Antibody recognition of a Streptomyces DUF5133 protein

The target is a DUF5133 domain-containing protein from Streptomyces: MLMPHPEVLRRLLAEYEAAAVDEPAGATGEPGPRTRDLAYTLCVSTGTRDVRRALEAARRQLADALEPAPVPGGAHAGVAD

The starting antibody Fv, numbered sequentially along each chain, is: VH: QVQLQESGPGLVKPSETLSLTCTVSGFSVSSHEVHWVRQAPGKGLEWLGVINGSGITFYNTPFTSRLTISVDTSKNQFSLKLSSVTAADTAVYYCARDDDGSFDHWGQGTLVTVSS VL: EIVLTQSPDFQSVTPKEKVTITCRASQSVDSDLHWYQQKPDQSPKLLIKHASTLESGIPSRFSGSGSGTDFTLTINSLEAEDAATYYCQQTYEFQLTFGQGTKLEIK

Backbone model:
């Protein structure tokens, strides 16, 4: 299963979090339309079936992508997916 | 009353594209996901993929290079295309409605045979 | 991918007996596990949803139990019409999977 590039996940998370602030939950707790669409996109991108698990998976993958490369000279430019 | 019905050619030549339509009624295409499932003769169920009313898809990994699922909301129709078929793609093809995670309604299925 | 392994693959059973079919998931699927019945030349039919909820119109002799990785479908007092193949399915991930199926025949 192909995982999105970390930059794509970071952007989706930022957009989701901004939408959640801009679109407060309705009276029954339902998210606004943009928040709901971004949640679904996060779910599909992470292979998960609810937004809480999608957020956890995305944040874990971003944390893993921050592991330092052993190459302080920037040598491995051709490996990125 | 919820109904799904598959239709399409029953015979497809090897290397060509298998093309099927699922016509639905009794529910809004925007309210439920629809899945495609196939079953080779005498074999088990194989999930192919899913689409929502906005056209967002997720495909079973072995099919990602050959499968296209689409929706036409004006016709209440979902479509499946599977390219570069071989005899291994001979199966009964089903569409099914996802209702809160389970498939509560299935079409009758349509047999597609891949043969020269 | 979450693999679902059913047991047994095949069982020949006597009417009125209790039948138990198991489904084991390779990782937790919480309660997102469903059971289907398929008779020859028919579409699958939903029996049990979310591990233990009986679908409307399904006879009460069918029941489901389990959560996490170990699930059971039970038929109390088998009827002749229950001769079919039974599949479990997980919907915990978008990569949906079915078990390989369990075929029940009447002795």
């Amino acid at each position: 299963m192909l995982m999105p590039h970390p930059e794509v996940l970071r952007r989706l998370l930022a957009e989701y979090e901004a939408a959640a602030v801009d679109e407060p939950a309705g009276a029954t707790g339902e998210p606004g339309p943009r928040t709901r669409d971004l949640a679904y996109t996060l779910c599909v991108s992470t292979g998960t079936r609810d937004v809480r698990r999608a957020l956890e998976a995305a944040r874990r993958q971003l944390a893993d992508a921050l592991e330092p490369a052993p190459v302080p000279g920037g040598a491995h430019a051709g490996v990125a997916d | 009353q919820v109904q799904l019905q598959e239709s399409g050619p029953g015979l497809v030549k090897p290397s060509e594209t298998l093309s099927l339509t699922c016509t639905v009624s009794g529910f809004s295409v925007s309210s439920h996901e629809v899945h495609w499932v196939r079953q080779a003769p005498g074999k088990g169920l194989e999930w192919l993929g899913v689409i929502n009313g906005s056209g967002i898809t997720f495909y079973n990994t072995p099919f990602t290079s050959r499968l296209t699922i689409s929706v036409d909301t004006s016709k209440n129709q979902f479509s499946l295309k599977l390219s570069s078929v071989t005899a291994a793609d001979t199966a009964v093809y089903y569409c099914a409605r996802d209702d809160d995670g389970s498939f509560d309604h299935w079409g009758q299925g349509t047999l597609v045979t891949v043969s020269s | 991918e979450i693999v679902l392994t059913q047991s047994p693959d095949f069982q020949s059973v006597t009417p009125k007996e209790k039948v138990t079919i198991t489904c084991r998931a390779s990782q937790s699927v919480d309660s997102d596990l469903h059971w289907y019945q398929q008779k020859p030349d028919q579409s699958p039919k939903l029996l049990i949803k979310h591990a233990s909820t009986l679908e409307s119109g399904i006879p009460s002799r069918f029941s489901g139990s389990g959560s996490g990785t170990d699930f059971t479908l039970t038929i109390n007092s088998l009827e002749a019409e229950d001769a079919a193949t039974y599949y479990c399915q997980q919907t915990y991930e978008f990569q949906l999977t079915f078990g390989q199926g369990t075929k029940l025949e009447i002795k």

All structures and outcomes described here come from computational prediction, and none is measured.

The first round makes the light-chain change Y92K, replacing a tyrosine that rests against target Arg53 and shares a backbone hydrogen bond with it. Predicted binding is reduced. The variant cannot be placed reliably, but lysine plausibly loses the ring contact and brings like charges together.

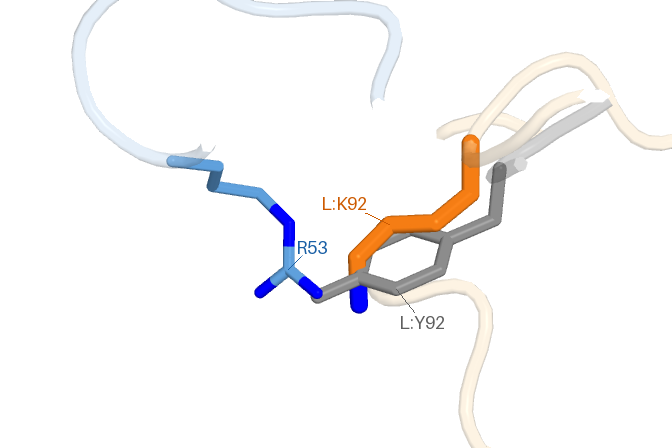
Light-chain Y92K beside target Arg53, with the old side chain gray, the new one orange and the target blue. Throughout, dashed lines are the polar contacts of just the one model drawn; the description keeps to bonds found in a majority of the models.

Light-chain F94V and Q95H come next. Phe94 lies against target Tyr40, Cys43, Val44, Gly47, Thr48 and Arg49, with a hydrogen bond between its backbone and that of Gly47; Gln95 has no consistent contact. The pair is disfavored by the calculation. The complex is uncertain, and although valine may cover too little surface, neither change can be blamed alone.

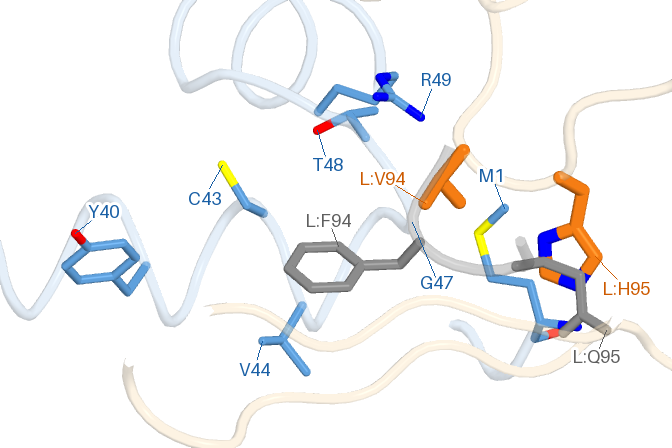
Light-chain F94V and Q95H, with target residues including Tyr40, Val44 and Arg49.

Heavy-chain T57L alters a threonine that only grazes target Val44. The variant comes out behind in the prediction. No dependable binding geometry emerges, and so faint an original contact does not explain the loss.

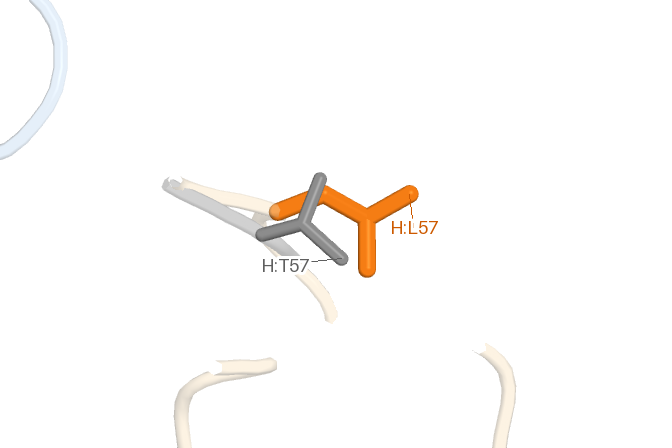
Heavy-chain T57L, overlaid on the earlier design's pose.

Light-chain L96F enlarges a leucine in marginal contact with target Arg49. The result is a poorer predicted binder. Its contacts are uncertain, but the rigid ring may be too bulky for this position.

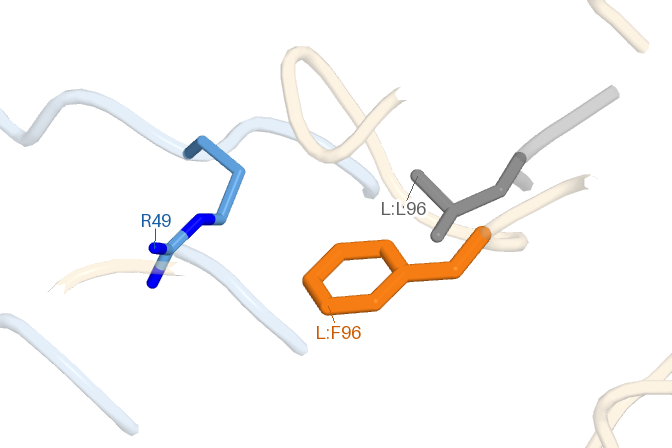
Light-chain L96F near target Arg49.

Light-chain T91I and L96V together replace two residues that brush target Arg49. The combination is computed to be unfavorable. Reshaping the arginine's surroundings may be the cause, though there is no reliable complex to show it.

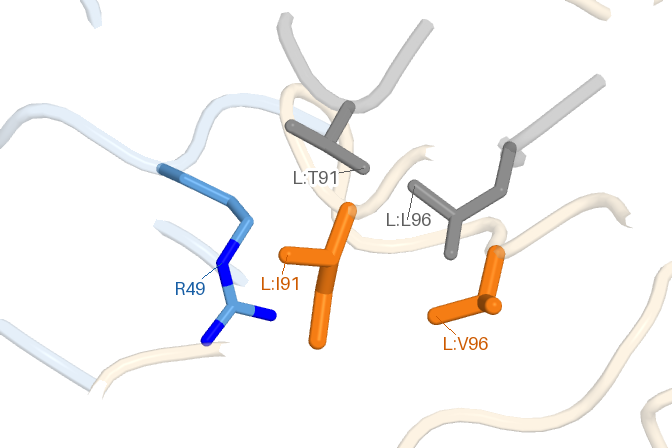
Light-chain T91I and L96V with target Arg49.

Light-chain E93Y removes a glutamate at the fringe of target Gly47 and Arg49. Predicted binding is reduced. The tyrosine's placement is unresolved; losing a negative charge near the arginine is one possible reason.

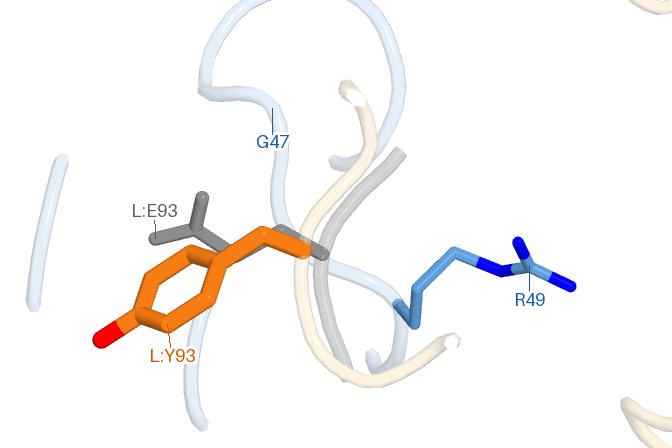
Light-chain E93Y, overlaid on the earlier pose with target Gly47 and Arg49.

Light-chain E93L puts an aliphatic side chain at the same peripheral position. It comes out behind the running best in the prediction, again without a trustworthy geometry. Two different uncharged replacements now suggest that the glutamate's charge is useful despite its scant contact.

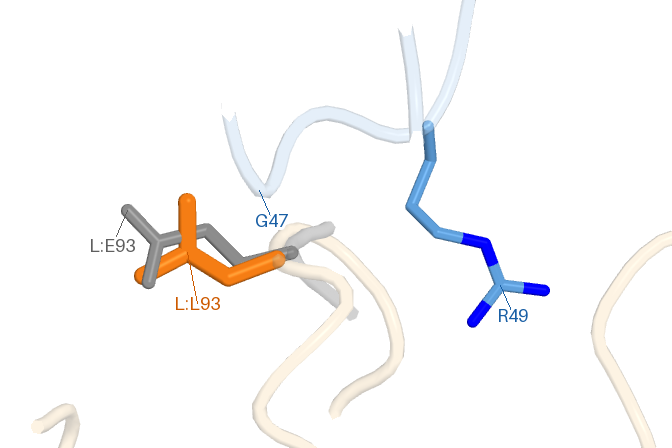
Light-chain E93L with target Gly47 and Arg49.

Heavy-chain D98E lengthens a CDR-H3 aspartate that forms a salt bridge with target Arg49. Predicted binding is improved, and this variant replaces the starting design as the running best. Glutamate keeps the salt bridge, and its extra methylene may let the charges meet at a better distance or angle.

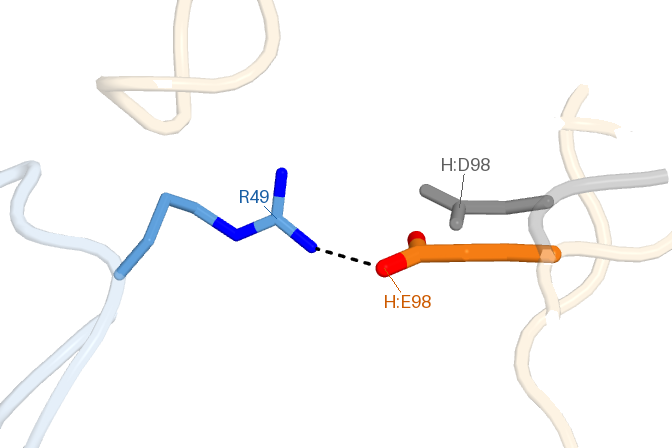
Heavy-chain D98E with target Arg49.

With D98E in place, light-chain T91S trims a methyl group from the threonine at the edge of target Arg49. The change is disfavored by the calculation. Serine makes the same faint contact, so the contacts do not account for the difference.

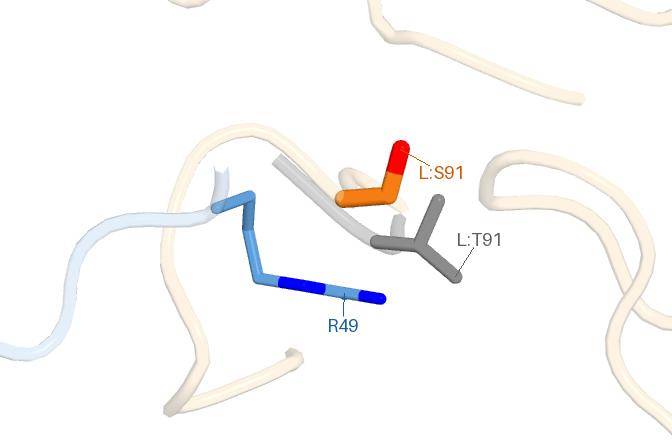
Light-chain T91S near target Arg49.

The next round combines light-chain T91W and F94Y, changing that threonine and the phenylalanine that covers the target patch around Val44 and Gly47. Predicted binding is greatly reduced. No clear arrangement is found; tryptophan may crowd a site suited to threonine, but the two effects are not separated.

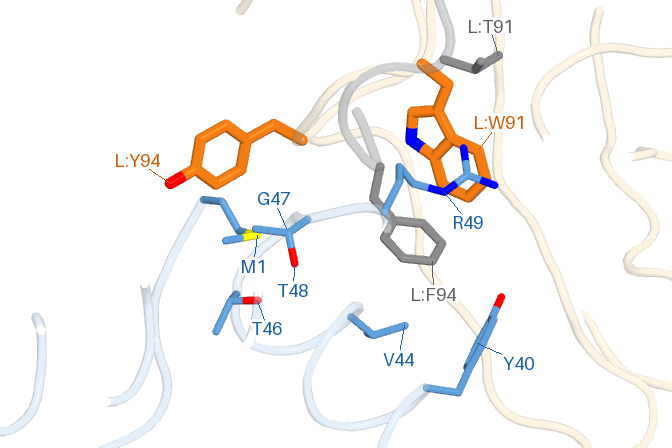
Light-chain T91W and F94Y, overlaid on the earlier pose with target residues including Val44, Gly47 and Arg49.

Heavy-chain I56L moves the branch point of a CDR-H2 side chain that leans on target Tyr40. This variant is a far poorer predicted binder. Its contacts cannot be assigned, but since both residues are similarly hydrophobic, isoleucine's shape probably matters against the ring.

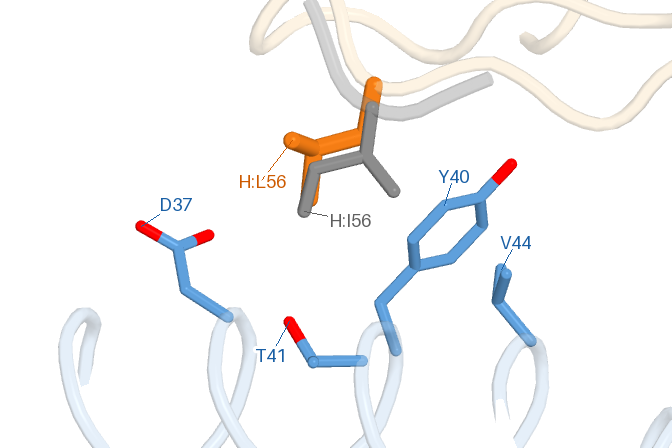
Heavy-chain I56L with target Asp37, Tyr40, Thr41 and Val44.

Heavy-chain S54Y and T57R replace small residues that lightly touch target Asp37 and Val44, respectively. The pair is computed to be strongly unfavorable. The complex is poorly defined, and added bulk at either position could disturb the loop's fit against the target helix.

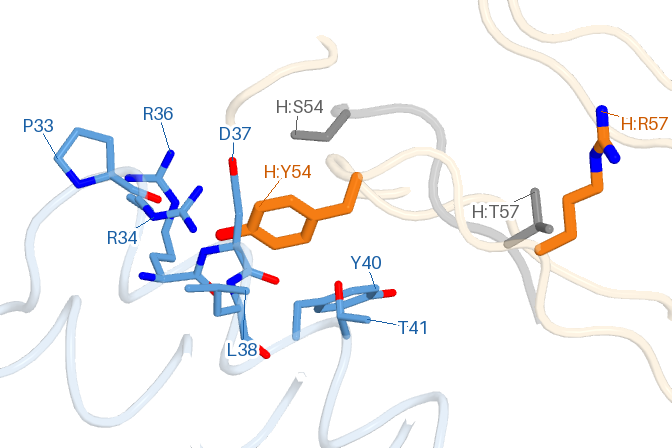
Heavy-chain S54Y and T57R, overlaid on the earlier pose with target residues including Arg36, Asp37 and Tyr40.

Light-chain L96V is now made alone, shortening the leucine that skims target Arg49. It comes out far behind in the prediction, with no dependable placement. Taken with L96F, this suggests a position that needs a side chain of about leucine's size.

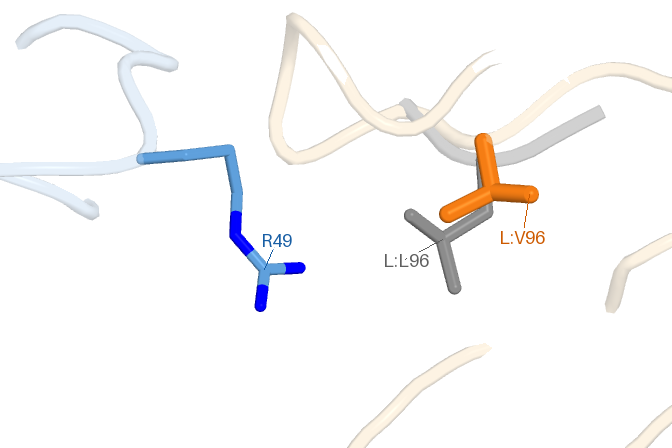
Light-chain L96V near target Arg49.

Heavy-chain N52V accompanies light-chain F94Q. The asparagine sits against target Tyr40, while the phenylalanine spans the neighboring patch out to Arg49. The calculation strongly disfavors the pair. New contacts are uncertain, and the cost could lie in losing the asparagine's amide, the aromatic ring, or both.

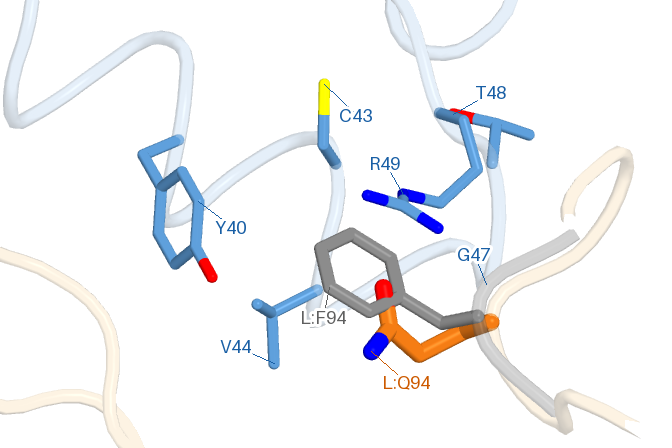
Light-chain F94Q, overlaid on the earlier pose with target residues including Tyr40, Val44 and Arg49.

Light-chain Q95P replaces the CDR-L3 glutamine that has no steady partner on the target. Predicted binding is greatly improved, and the change joins D98E in the running best.

Proline has no steady partner either, but contacts shift elsewhere. Heavy-chain Ser30 gains a backbone hydrogen bond with target Arg36, and heavy-chain Ile56 gains one with Tyr40, along with contact to Val44. Light-chain Phe94 gives up target Tyr40 and Cys43. Proline, common here in kappa light chains, restricts the backbone and may hold the loop in a shape that seats both chains better.

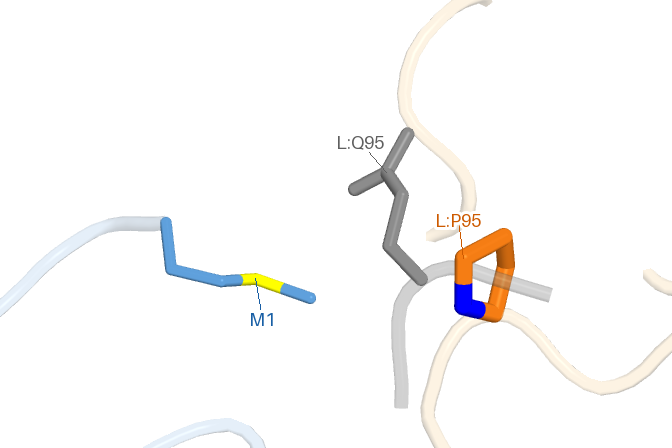
Light-chain Q95P with target Met1.

Light-chain L96I changes the branching of the leucine, which now rests against target Arg49. Predicted binding is essentially unchanged, and the running best keeps leucine. Isoleucine preserves the contact, consistent with size mattering more than branching here.

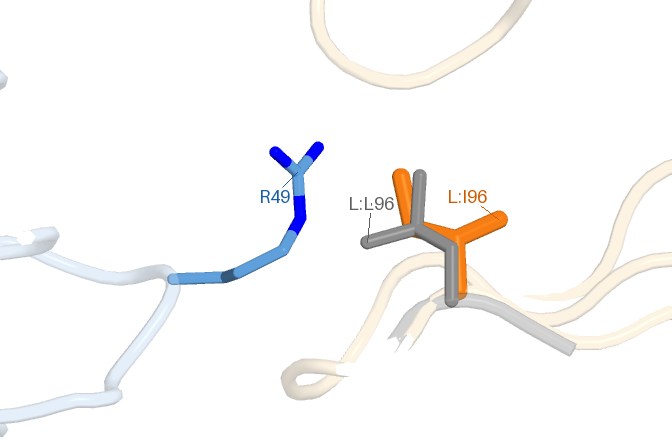
Light-chain L96I beside target Arg49.

Heavy-chain S31W is paired with light-chain F94Y. The serine just reaches target Arg36, and the phenylalanine lies against target Val44, Gly47, Thr48 and Arg49. The pair is favored by the calculation and enters the running best.

Tryptophan meets target Pro33 and shares a backbone hydrogen bond with Arg36. Tyrosine keeps the ring's contacts, hydrogen-bonds to Arg49 and pairs its backbone with that of Gly47. Either change could supply the gain. The result also hints that T91W drove the earlier loss involving F94Y, although that design lacked light-chain Pro95.

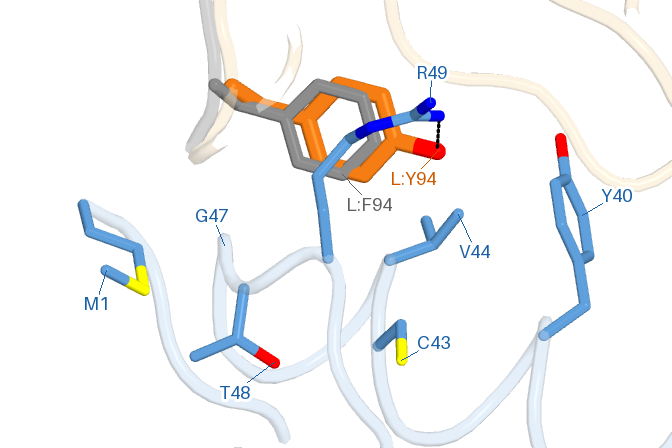
Light-chain F94Y with target residues including Val44, Gly47, Thr48 and Arg49.

The best design overall carries heavy-chain S31W and D98E with light-chain F94Y and Q95P. It is a far better predicted binder than the start, and its interface is modelled with confidence.

Its sequence is: VH: QVQLQESGPGLVKPSETLSLTCTVSGFSVSWHEVHWVRQAPGKGLEWLGVINGSGITFYNTPFTSRLTISVDTSKNQFSLKLSSVTAADTAVYYCAREDDGSFDHWGQGTLVTVSS VL: EIVLTQSPDFQSVTPKEKVTITCRASQSVDSDLHWYQQKPDQSPKLLIKHASTLESGIPSRFSGSGSGTDFTLTINSLEAEDAATYYCQQTYEYPLTFGQGTKLEIK

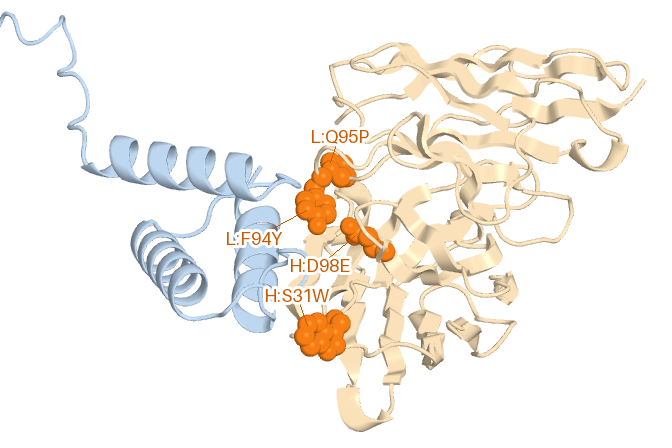
The final complex, with the target pale blue, the antibody pale orange and the changed side chains as orange spheres.

The predictions favor a binder that surrounds target Arg49 with complementary chemistry. Heavy-chain Glu98 supplies the salt bridge and is preferred to aspartate. In the light chain, Thr91 shares a backbone hydrogen bond with the arginine, leucine or isoleucine at 96 lies against it, and an aromatic ring at 94 covers it and the adjoining surface. Light-chain Tyr92 against target Arg53 is worth keeping, as is the peripheral light-chain Glu93. Light-chain Pro95 brings a large predicted gain, apparently through loop shape.

Along the target helix, the favored design uses heavy-chain Trp31 against Pro33, Ile56 against Tyr40 and Phe58 against Val44. Polar groups answer the helix's charges: heavy-chain Glu33 forms a salt bridge with Arg36, while heavy-chain Asn52 and Ser54 hydrogen-bond to Asp37. Of these heavy-chain positions, only 56 is tested alone, and there even leucine is disfavored.

The predictions also argue against lysine facing target Arg53, leucine at heavy-chain 57, and larger or smaller side chains at light-chain 91 and 96. A residue with little direct contact should not be assumed free to vary.